# A nanobody against a Bartonella cobalamin biosynthesis protein

The target was a cobalamin biosynthesis protein from an unclassified Bartonella, possibly just one domain of it. The site comprised a helix, the loop preceding it, and a patch nearer the N-terminus.

Target sequence: MMCDIIKKKYCLAVGASSKANNIDAVKELQQALDGLEIQFSFIATLDKFRHSVWLPYLESYFAVPIFLLPISSLQKHQPHIEKPSMKVFQETGYYGIAEALALAAFDGNAKLIVPKTVCCGFTYAIACENF

Starting nanobody: QVQLVESGGGSVQAGGSLRLSCAASGSTSNIRVMGWFRQAPGKEREGVAALLRRTGRTYYADSVKGRFTVSLDNAKNTVYLQMNSLKPEDTALYYCAAHSVTRPSGTNRGTTTYWGQGTQVTVSA

Residues are numbered sequentially along each chain, not by an antibody scheme. All structures and changes in binding were computed, and none was checked by experiment. Each mutant was made from, and compared with, the best design so far, called the incumbent.

## The CDR3 loop

The first mutation, T111F, replaced a CDR3 threonine that rested against target Y61. Predicted affinity declined sharply. No reliable pose emerged, suggesting that there was too little room for a phenyl ring beside Y61.

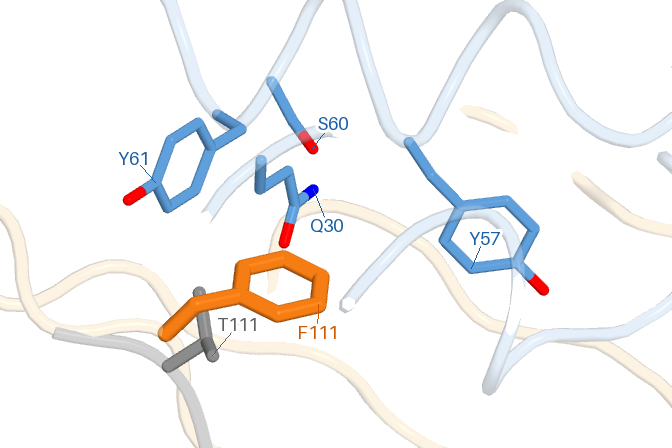
T111F near target Q30, Y57, S60 and Y61, with the old side chain gray, the new one orange and target residues blue. These views use one predicted model apiece and draw its polar contacts as dashes; the description keeps to bonds found in a majority of the models.

S105Y changed a CDR3 serine with no consistent target contact. The computed consequence for complex formation was negligible, and the mutation was dropped. The tyrosine found no steady partner either, so its extra surface probably went unused.

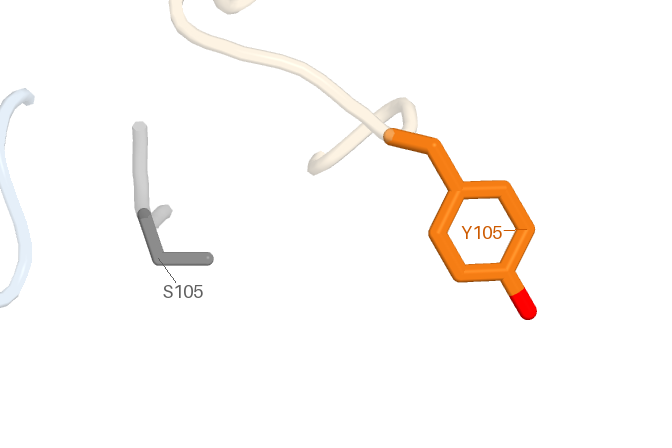
S105Y, with the old binder laid onto the new pose and no target residue near enough to draw.

## CDR1 and CDR2 along the helix

V33A shortened a CDR1 valine that lay against target P56 and Y57. Its predicted effect on binding was a large reduction. The complex could not be modelled with confidence, perhaps because a lone methyl left that nonpolar surface poorly covered.

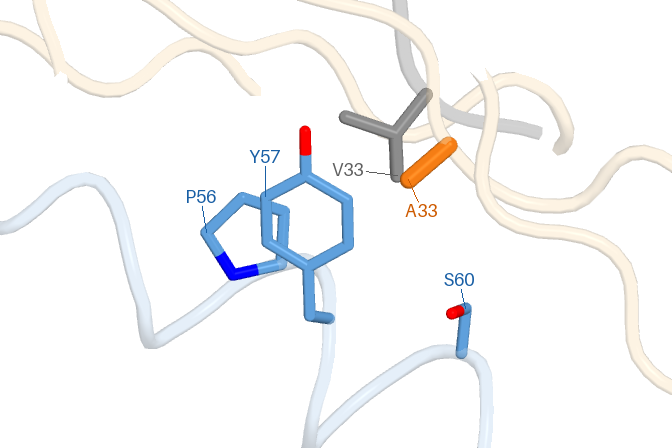
V33A beside target P56, Y57 and S60.

Next door, R32A removed an arginine that leaned on target S60. The mutant was predicted to bind more strongly and became the incumbent. Alanine only grazed S60, so the contacts did not explain the gain, though a long, charged side chain may have been costly to hold there without an acidic partner.

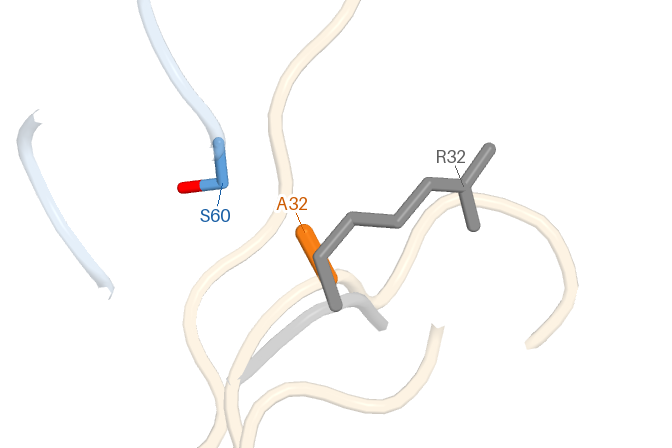
R32A beside target S60.

L52I altered a CDR2 leucine that sat against target E59. The binder's modelled hold loosened greatly, and no dependable pose was found. Isoleucine matches leucine in size but branches closer to the backbone, so shape was the likely problem.

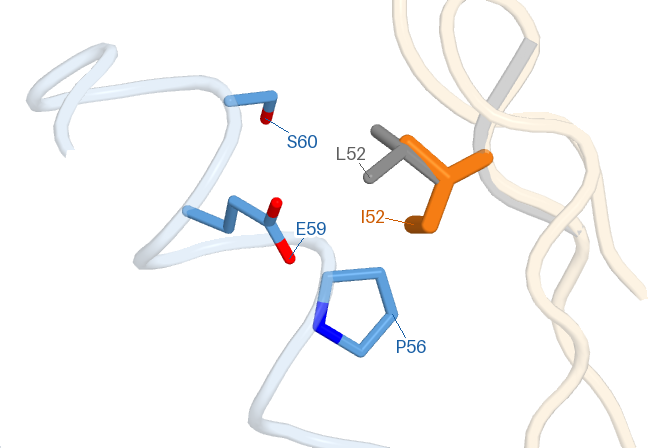
L52I laid onto the earlier pose, with target P56, E59 and S60.

V33F enlarged the binder's valine that met target P56 and Y57. According to the model, it likely diminished binding severely. Its placement on the target was uncertain. Together with V33A, this suggested a space fitted closely to valine.

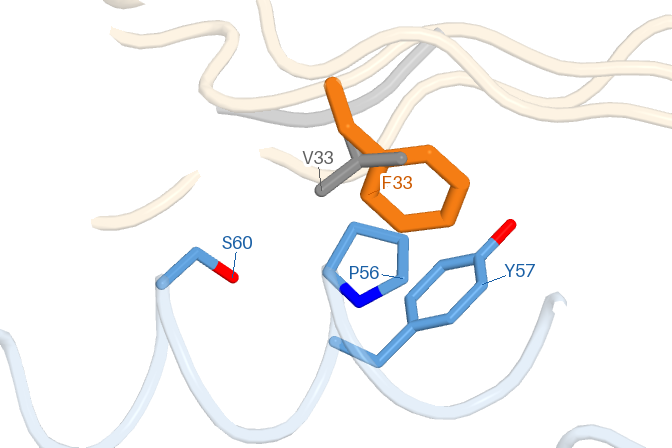
V33F laid onto the earlier pose, with target P56, Y57 and S60.

Y59H replaced a CDR2 tyrosine lying across target H51, S52, L55 and P56. Predicted affinity declined, and the tyrosine stayed. Histidine kept those neighbours and hydrogen-bonded to the target backbone at R50, H51 and S52. Elsewhere, binder E44 gained a hydrogen bond to target N22 and binder R109 a salt bridge to target D34, while binder V101 left target S60. The larger, less polar ring may have been worth more than the added bonds, since polar groups must shed water before they pair.

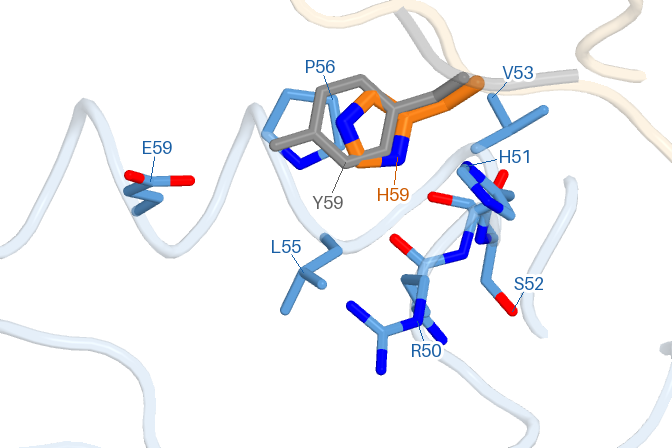
Y59H among target R50, H51, S52, V53, L55, P56 and E59.

## Around the target's Y57 and Y61

T111S removed a methyl from the CDR3 threonine touching target Y61. The computed consequence was a gain in binding, making this the incumbent. Serine still met Y61, and binder R109 formed a salt bridge with target D34. Given the result with phenylalanine, a smaller side chain plausibly let the loop settle closer.

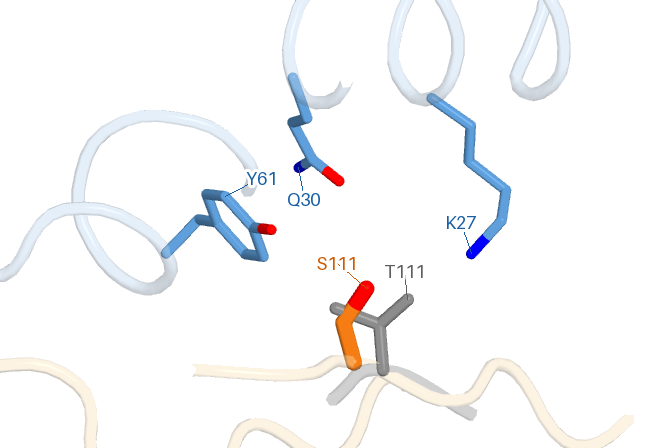
T111S near target K27, Q30 and Y61.

V33K put lysine in place of the CDR1 valine covering target P56 and Y57. The predicted effect was a steep reduction in binding, with no trustworthy pose. A long, charged side chain presumably suited this snug nonpolar spot no better than the smaller or bulkier ones had.

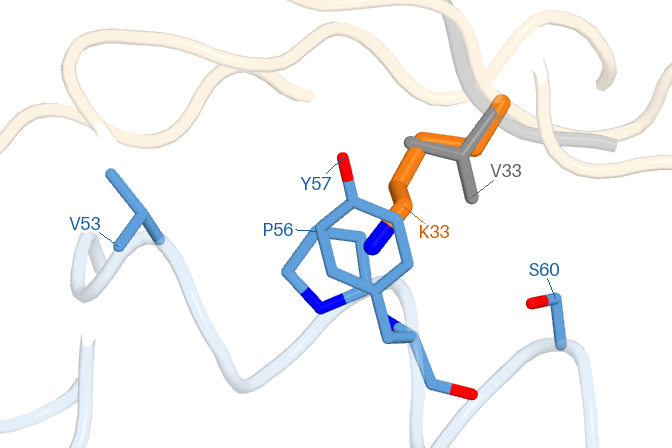
V33K laid onto the earlier pose, with target V53, P56, Y57 and S60.

H99Y exchanged a CDR3 histidine that pressed against target Y57. Modelled binding was stronger than the incumbent's, and the mutation was carried forward. Tyrosine preserved the Y57 contact and added a hydrogen bond to target Q30. It apparently combined an aromatic face with the reach to find a polar partner.

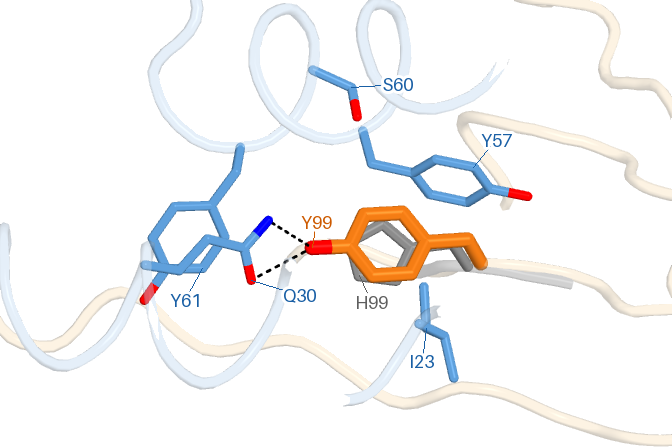
H99Y among target I23, Q30, Y57, S60 and Y61.

Y99I then replaced that tyrosine, which touched both Y57 and Q30 on the target. The predicted hold loosened markedly, and the model could not settle on a pose. Isoleucine offers neither a flat ring nor a hydroxyl, so hydrophobicity alone seemed insufficient.

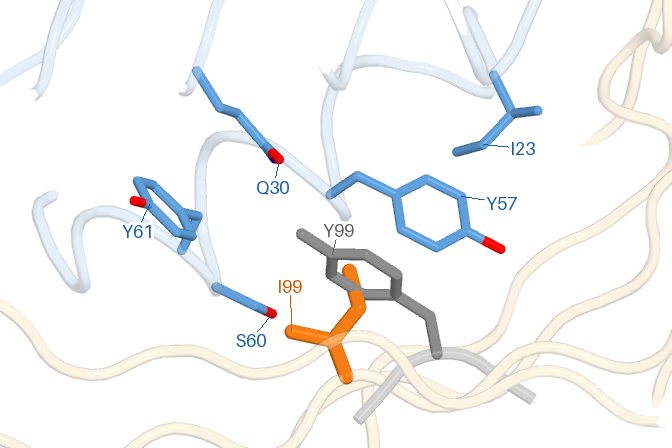
Y99I among target I23, Q30, Y57, S60 and Y61.

G35N added a side chain to a CDR1 glycine that only brushed target Y57. The calculation indicated that it likely diminished binding greatly. Asparagine contacted Y57 and hydrogen-bonded to it, and binder Y59 picked up target V53, but binder V33 and F37 both lost Y57. The glycine had probably left room for that ring to nestle among its neighbours.

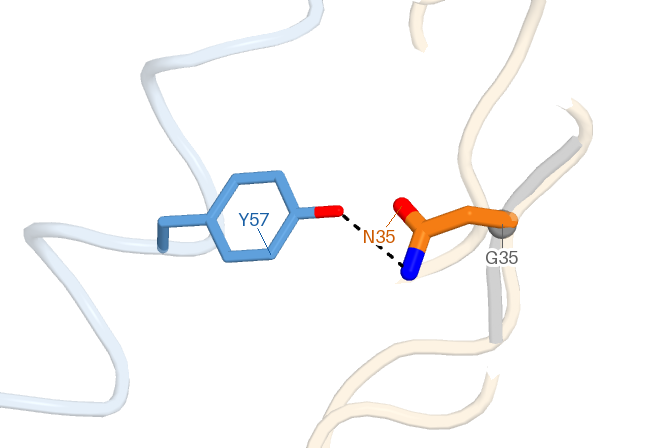
G35N beside target Y57.

## CDR3 across the helix

G110D placed an acid at a CDR3 glycine that scarcely reached target Y61. Predicted affinity held about steady, and the incumbent remained. Aspartate made no lasting target contact. Binder R103 gained a hydrogen bond to the backbone of target Y61 while binder V101 lost target S60, changes that may have offset each other.

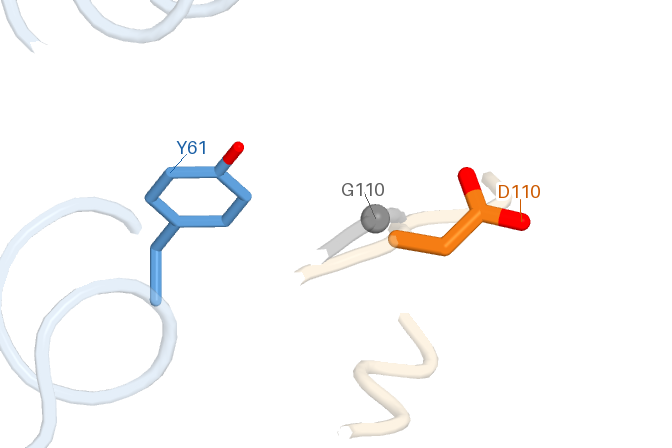
G110D near target Y61.

Y99G stripped away the CDR3 side chain that engaged target Q30 and Y57. The computed consequence was a large loss of binding. Glycine hardly met target Y57 or Y61, and the pose shifted. The backbones of binder G35 and A97 now hydrogen-bonded to Y57, and binder F37 reached target V53. However, binder L52 left target E59, and binder R109 stopped resting on target Y61 and F62. The ring at 99 thus seemed to help position the whole nanobody.

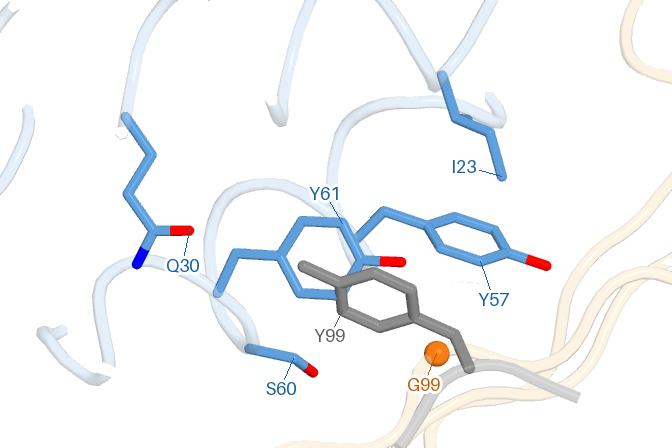
Y99G among target I23, Q30, Y57, S60 and Y61.

R109W replaced the CDR3 arginine that paired with target D34 and lay along Y61 and F62. The predicted effect was a reduction in binding, so arginine was retained. Tryptophan kept both aromatic contacts but lost the salt bridge, which likely explained the decline.

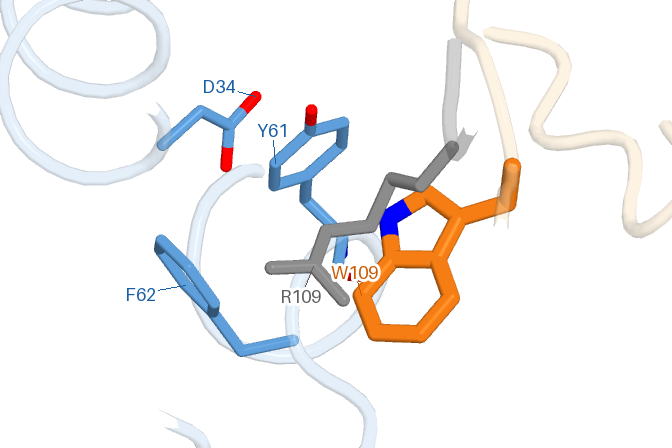
R109W near target D34, Y61 and F62.

S111A removed the hydroxyl from the CDR3 serine against target Y61. Modelled binding was roughly equivalent to the incumbent's, and serine stayed. Alanine also contacted Y61, suggesting that small size mattered more here than hydrogen bonding.

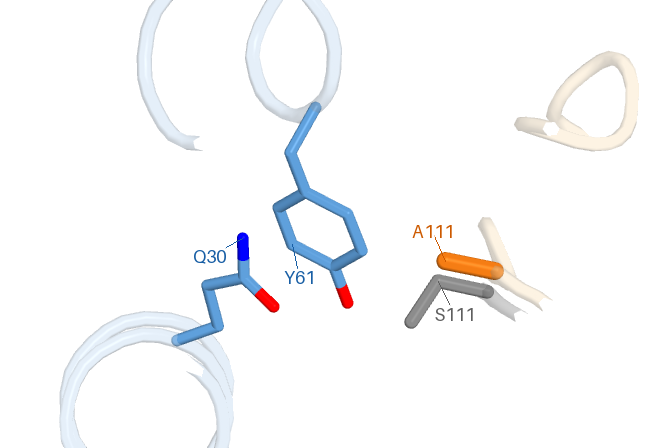
S111A near target Q30 and Y61.

## The whole interface

The best design was R32A+H99Y+T111S, with a confidently modelled interface and far stronger predicted binding than the starting nanobody.

Final nanobody: QVQLVESGGGSVQAGGSLRLSCAASGSTSNIAVMGWFRQAPGKEREGVAALLRRTGRTYYADSVKGRFTVSLDNAKNTVYLQMNSLKPEDTALYYCAAYSVTRPSGTNRGSTTYWGQGTQVTVSA

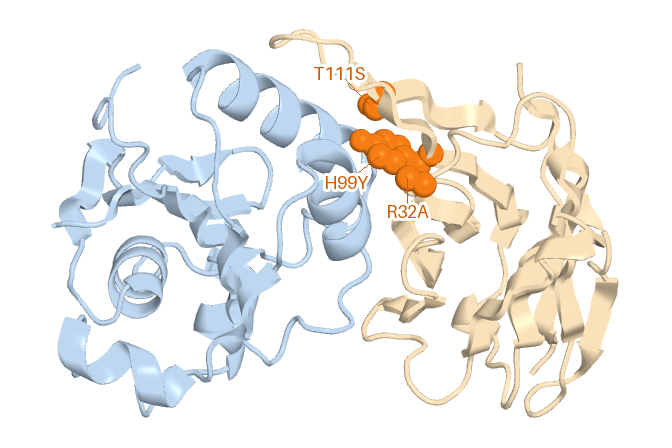
The final complex, with the target pale blue, the binder pale orange and the side chains that differ from the start shown as orange spheres.

The predictions favored a close fit around the target's P56, Y57 and Y61. On the binder, that meant valine at 33, room left by glycine at 35, tyrosine at 99 to meet Y57 and reach Q30, and serine or alanine at 111. They also favored leucine at 52 against target P56 and E59, tyrosine at 59 across the target's loop and helix, and arginine at 109 to cover Y61 and F62 while pairing with D34. Alanine was preferred to arginine at 32.

Other contacts in the final model went untested. Binder F37 and W115 covered target I23, binder R54 paired with target E59, and binder V101 met target S60 and Y61. Binder G47 and Y60 made backbone hydrogen bonds with target N21 and H51, respectively.

The predictions argued against bulk at 111, a smaller, larger or charged residue at 33, altered branching at 52, and loss of the ring at 99 or the charge at 109. They gave no reward to the side chains tried at 105 and 110, which missed the target, and they disfavored the substitutions at 35 and 59 that added hydrogen bonds at the apparent expense of packing.